# Designing a minibinder against the IS66 accessory protein TnpB

The surface our binder covers combines a helix, a patch of β-strand and neighboring loops, with exposed aliphatic and aromatic side chains bordered by polar ones. It belongs to the bacterial IS66 family insertion sequence element accessory protein TnpB. Every structure and outcome here comes from computational prediction, and none from a laboratory measurement.

Target sequence: MMLIPDLKKTALFIRPGITDMRKQIIGLSCLVQKELESDPFASCLFLFCNRQKRILKALWWDRNGFCLWQKRLEKDRFPWPSGEGEARQISVEELKMLLSGIDFWKAHKTLDYRSV

Starting binder, 80 residues: SKERRKRLYRIAFERLLEEVKKEGDEKVARILEEMLASGDASKGFASMVERLQAKGISEDKILEALNIYFRLYQEVIKEQ

Predicted starting complex, target first:
């Protein structure tokens, strides 16, 4: 039934800026390891976005293998944070807004974005 | 801690090498042995991937090694 991890038990991380979407499981997993100081595969899900902000990829380890999920927007752009540096932790609510194309980064400057 | 993570990476790497030897993949095993001898075993997954790529190992074999490493790493973490 469930192809998606239990989000209540999963730490959600976003890689700010542009990620080369030619990268697949191997390339994305290497990015995760280089950019996080914690164990990136125990109950963690990582999100990446392309230059045009129309393709999002999600990478996680599920028991015996990597799962790679992709969403491509028809018309809109993901409201993806620009910038450099470390992956940023987000909440399930922020993930839902992100997947719906709601730009909460600009409209809610007082939102507390958790970084690890 | 970073030092704990490096130790866990090394333990998982050594176990991966044992499995690769049992499977009889001599080319991959030799590359991993070289990494162990040079002190690169504690650097984690990306260092292994980069070395295997540089030695011309196919993506399928690299993914297989990576999958095994992640499973072994999970086992090492549970032992802590």

The binder's third helix lies against target I26, C30, Q33 and K34, while its fourth runs from I25 and I26 past W61 and F66 to the loop bearing D39 and F41. Each candidate makes a few swaps in the binder and is compared with the best design so far.

1. We begin with A46D/L63F/F70Y. Binder A46 rests on target C30 and K34, L63 on I25 and I26, and F70 among S29, F41, W61 and F66. The calculation strongly disfavors this candidate and gives no reliable pose. Added charge, bulk or a hydroxyl could each disturb these largely nonpolar contacts.

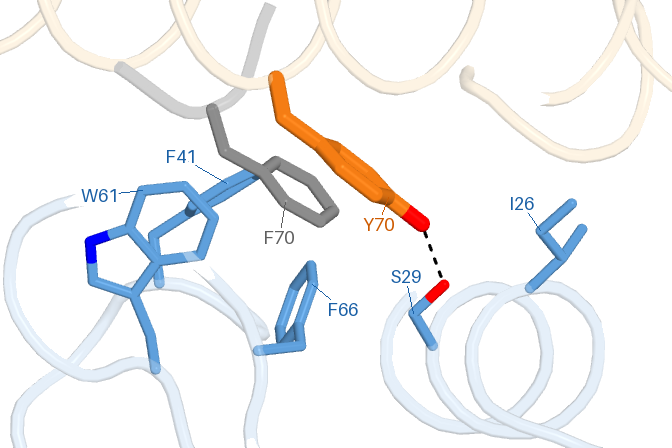
F70Y near target I26, S29, F41, W61 and F66, with the old side chain gray, the new one orange and target residues blue. The close-ups each come from a single predicted structure, whose polar contacts are dashed; the text goes by what most predictions agree on, which may be fewer bonds.

2. L63G/R71Q changes the leucine on target I25 and I26 and an arginine lying on W61. Predicted affinity is lower. G63 only grazes I26, Q71 makes no lasting contact, and binder I62 loses I26, although F45 gains contacts. Uncovering the two isoleucines is a plausible cost.

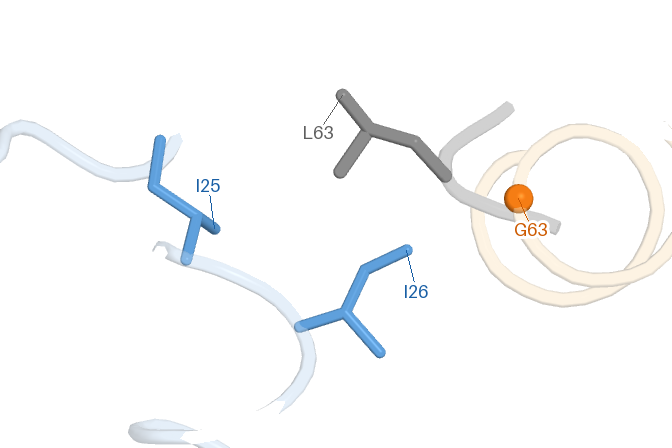
L63G beside target I25 and I26.

3. In V49F/L63Y/R71Q, aromatics replace the valine on target I26 and C30 and the leucine on I25 and I26, and the arginine on W61 again becomes glutamine. The swaps are predicted to destabilize the complex greatly. No dependable pose emerges, so crowding around I26 is only a guess.

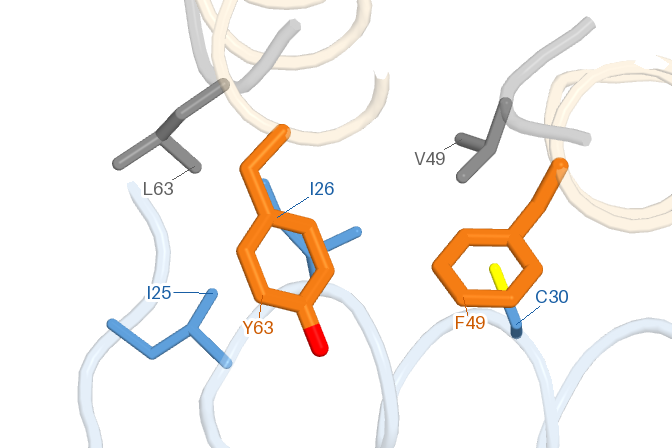
V49F and L63Y with target I25, I26 and C30.

4. Next is E59W/R71M/Y73F. Binder E59 brushes target I26, R71 lies on W61, and Y73 meets D39. This candidate is predicted to bind much worse. Its placement is uncertain, leaving no contacts to explain why three more hydrophobic side chains fare poorly.

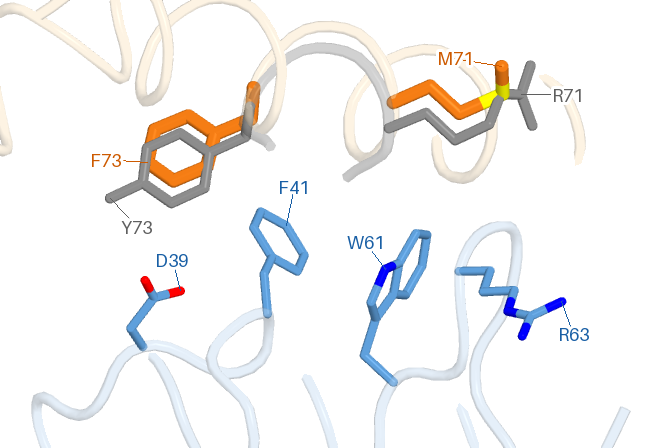
Y73F and R71M with target D39, F41, W61 and R63.

5. E50D/L63R shortens the glutamate that forms a salt bridge with target K34 and puts a charge in place of the leucine on I25 and I26. The pair is expected to reduce affinity. The pose is unresolved, but aspartate may fall short of K34, and arginine is a poor partner for isoleucines.

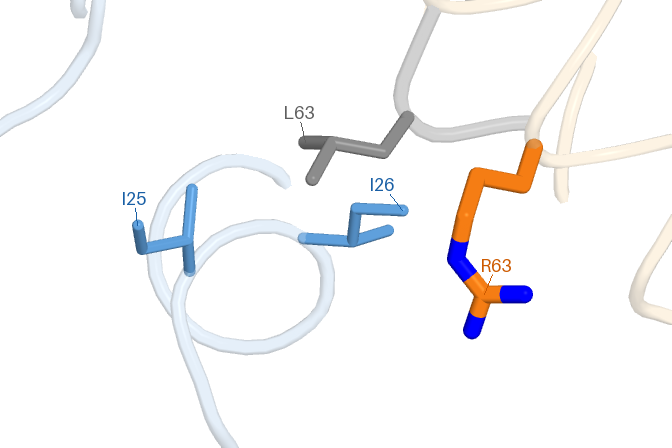
L63R beside target I25 and I26.

6. N67S/F70Y alters an asparagine on target W61 and the phenylalanine among S29, F41, W61 and F66. It is disfavored by the calculation, again without a trustworthy pose. Both candidates carrying Y70 lose ground, hinting that its hydroxyl fits poorly, though neither tests it alone.

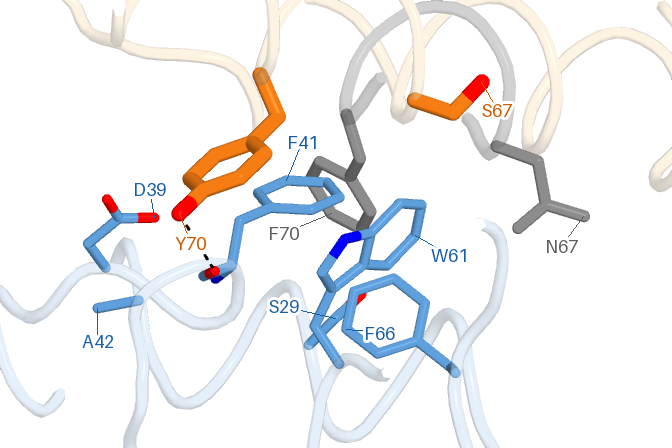
F70Y and N67S with target S29, D39, F41, A42, W61 and F66.

7. E23R/I62V reverses a charge with no steady target partner and trims an isoleucine that touches target I26. Predicted affinity is higher, and both swaps are carried forward. V62 keeps I26, R23 remains off the interface, and binder F70 and Q74 pick up target A42. The binder may settle a little differently, but the contacts cannot say which swap matters.

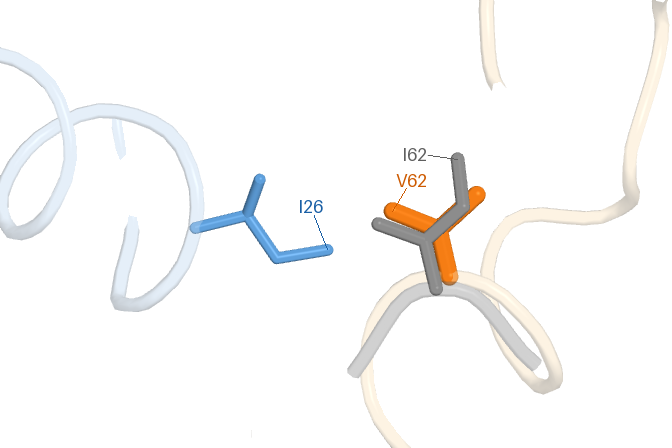
I62V beside target I26.

8. Now consider F45L/F70G/Q74K. Binder F45 touches target S29, Q33 and F41; F70 touches F41, A42, W61 and F66; and Q74 touches A42. The trio is predicted to stabilize the complex and joins the best design so far. L45 fits against S29, C30, P40 and F41, and K74 hydrogen-bonds to the F41 backbone. G70 barely reaches the target and R71 loosens from W61, but binder Y69 now meets F41. Removing two rings may let the helices seat better around F41.

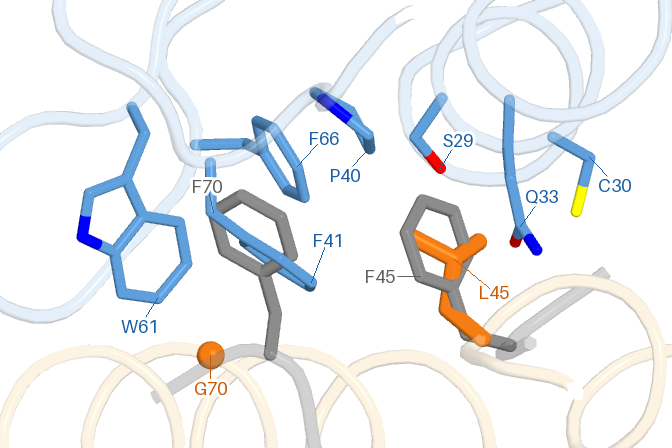
F45L and F70G with target S29, C30, Q33, P40, F41, W61 and F66.

9. L66Q/K74N replaces a leucine touching target I26, F41 and F66, and the lysine bonded to the F41 backbone. Predicted affinity is essentially unchanged, so neither swap is kept. N74 preserves the backbone bond, while Q66 stays on F66 and hydrogen-bonds to S29. That new bond may offset lost packing, including binder L45 on C30 and V49 on I26.

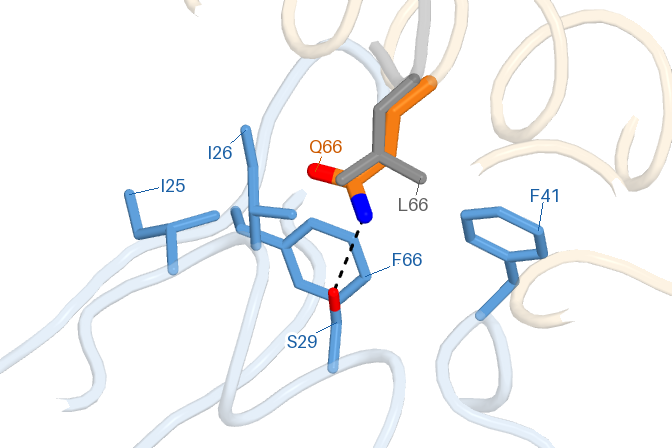
L66Q with target I25, I26, S29, F41 and F66.

10. E50F/N67W places aromatics where binder E50 now only skims target K34 and N67 skims W61, N64, G65 and F66. The candidate is expected to reduce affinity sharply. F50 finds no steady partner, and W67 bonds to the N64 backbone without packing firmly. Both rings probably add hydrophobic surface that goes unused.

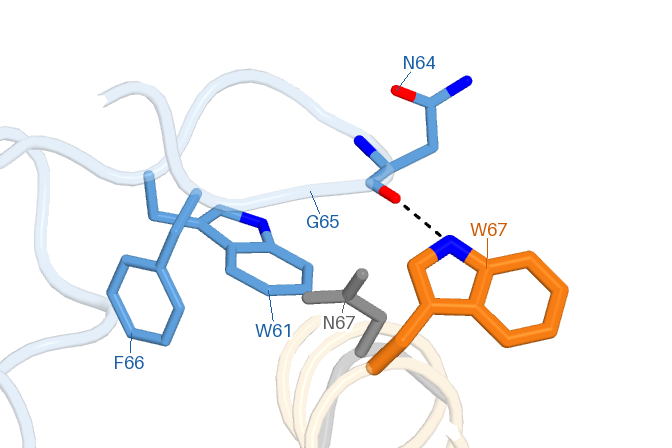
N67W with target W61, N64, G65 and F66.

11. A46D/N67Q/R71K changes the alanine on target C30 and K34 and two residues lightly touching W61. It is predicted to bind worse. Q67 gains packing on W61 and a bond to the F66 backbone, while K71 stays marginal. D46 loses K34 and forms no salt bridge, and binder L45 loses S29, suggesting that aspartate sits awkwardly against this helix.

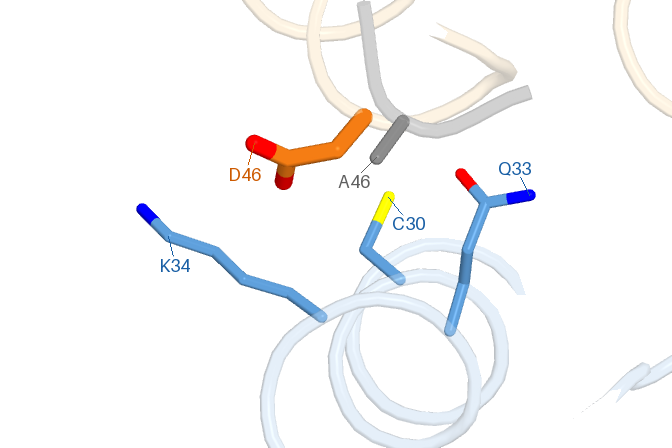
A46D with target C30, Q33 and K34.

12. In L45Y/E59K/L63F, the outgoing L45 contacts target S29, C30, P40 and F41, E59 grazes I26, and L63 covers I25 and I26. Predicted affinity is far lower. Yet Y45 keeps those partners and adds a bond to the S29 backbone, F63 retains both isoleucines, and K59 still grazes I26. Binder V49 loses I26, so the rings may be propping the helices apart.

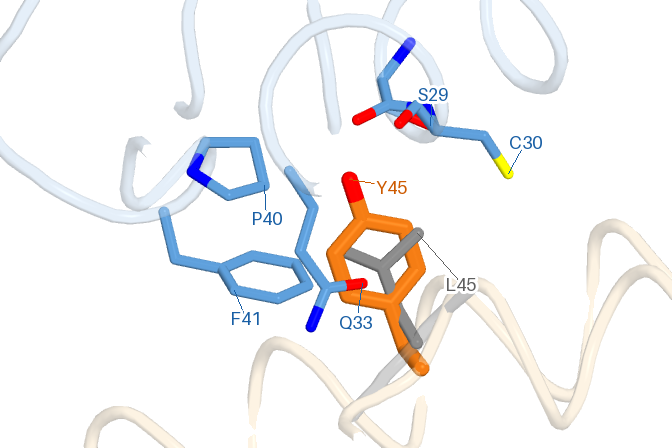
L45Y with target S29, C30, Q33, P40 and F41.

13. L45W/N67M/R71K revisits the leucine between target C30 and F41, along with the two light contacts on W61. The calculation heavily disfavors it. M67 packs on W61 and K71 drifts free. W45 leaves S29 and C30 for Q33 and D39, while binder Y69 and Y73 both lose F41. Tryptophan appears too large for leucine's niche.

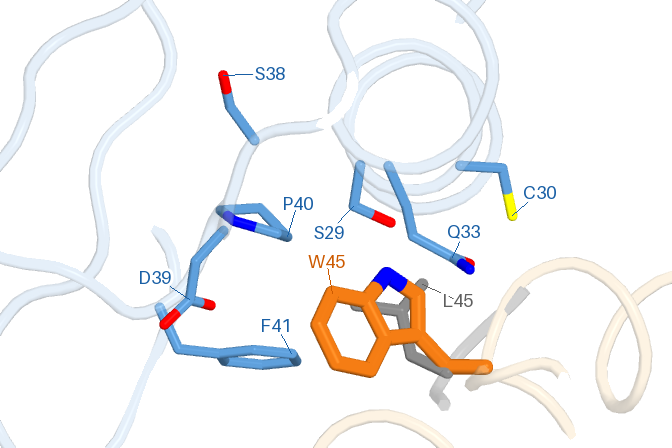
L45W with target S29, C30, Q33, S38, D39, P40 and F41.

14. G70F/Y73I restores the ring where glycine barely meets target F41 and W61, and replaces a tyrosine on F41. The pair is predicted to destabilize the complex. F70 regains F41, W61 and F66, and I73 holds F41, but binder L45 loses C30 and P40, and K43 loses its backbone bond to Q33. Bulk at 70 may unseat the third helix, though Y73I could contribute.

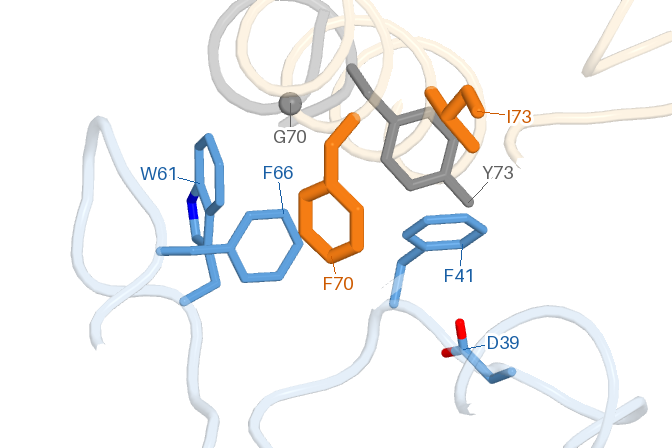
G70F and Y73I with target D39, F41, W61 and F66.

15. V20A/V76A/I77E changes three binder residues that have no steady target contact in the best design so far. These swaps are expected to enhance affinity, and all are carried forward. Binder L45 adds packing on Q33, but the alanines stay off the interface and E77 lies near the like charge of target D39. The contacts do not explain the gain.

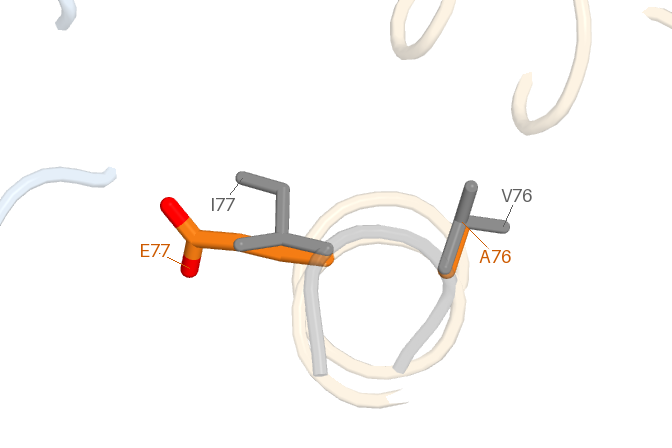
I77E and V76A, with no target residue close enough to be drawn.

16. L45I/A46M/E59D changes the leucine on target S29, C30, Q33, P40 and F41, the alanine on C30 and K34, and the glutamate grazing I26. The result is disfavored by the calculation. I45 loses P40, while M46 and D59 keep their predecessors' partners. Isoleucine's branching near the backbone may fit less well, or methionine may crowd the helix.

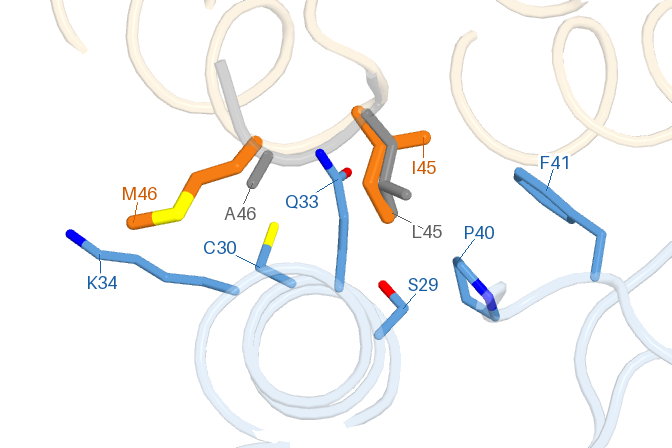
L45I and A46M with target S29, C30, Q33, K34, P40 and F41.

17. K43E/A46L/L63M alters a loop lysine whose backbone bonds to target Q33, the alanine on C30 and K34, and the leucine on I25 and I26. The candidate is predicted to bind worse. All three positions keep their partners, and binder E59 gains I26, but L45 loses its packing on Q33. Extra bulk at 46 may nudge its neighbor away.

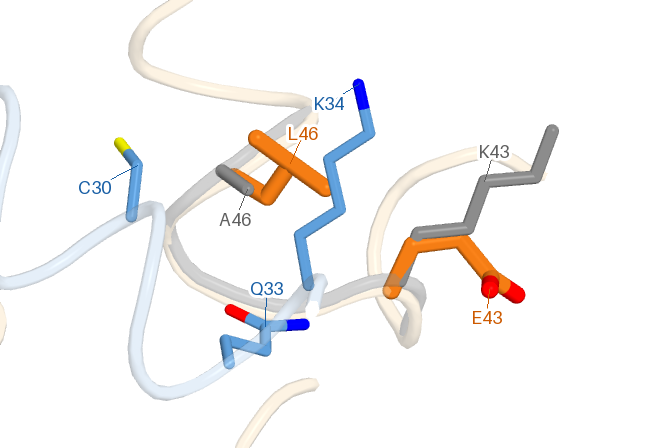
A46L and K43E with target C30, Q33 and K34.

Candidate 15 is the best design overall, carrying V20A/E23R/F45L/I62V/F70G/Q74K/V76A/I77E. Its interface is modelled with confidence, and its predicted affinity is far higher than that of the starting binder.

Final sequence: SKERRKRLYRIAFERLLEEAKKRGDEKVARILEEMLASGDASKGLASMVERLQAKGISEDKVLEALNIYGRLYKEAEKEQ

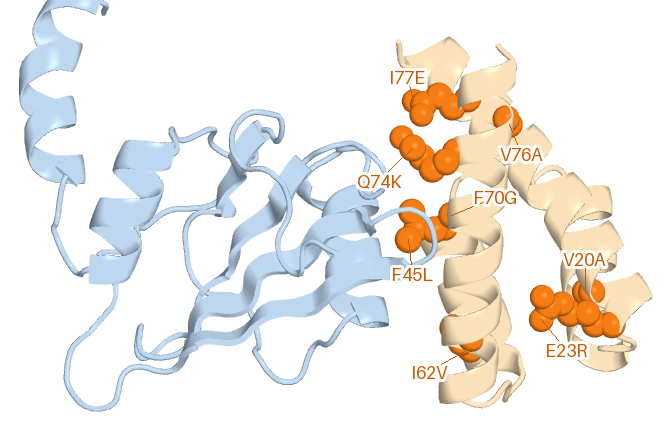
The final complex, with the target pale blue, the binder pale orange and side chains that differ from the start shown as orange spheres.

What does this target want? Because swaps always come in groups, the preferences are inferences. The predictions favor modest aliphatic side chains along the target helix: binder L45 between C30 and F41, a small A46 against C30 and K34, and V49, V62, L63 and L66 around I26. Position 66 also appears to tolerate glutamine. Around target F41, they favor Y69, Y73 and K74, with glycine leaving room at 70.

Polar contacts frame this packing. The backbones of binder K43, L45 and A46 bond to target Q33, E50 pairs with K34, Y73 bonds to D39, and position 74, as lysine or asparagine, bonds to the F41 backbone. The predictions argue against rings at 45, 63 and 70, anything larger than alanine at 46, and shrinking or charging L63. Extra contacts with W61 from position 67 come with no predicted gain.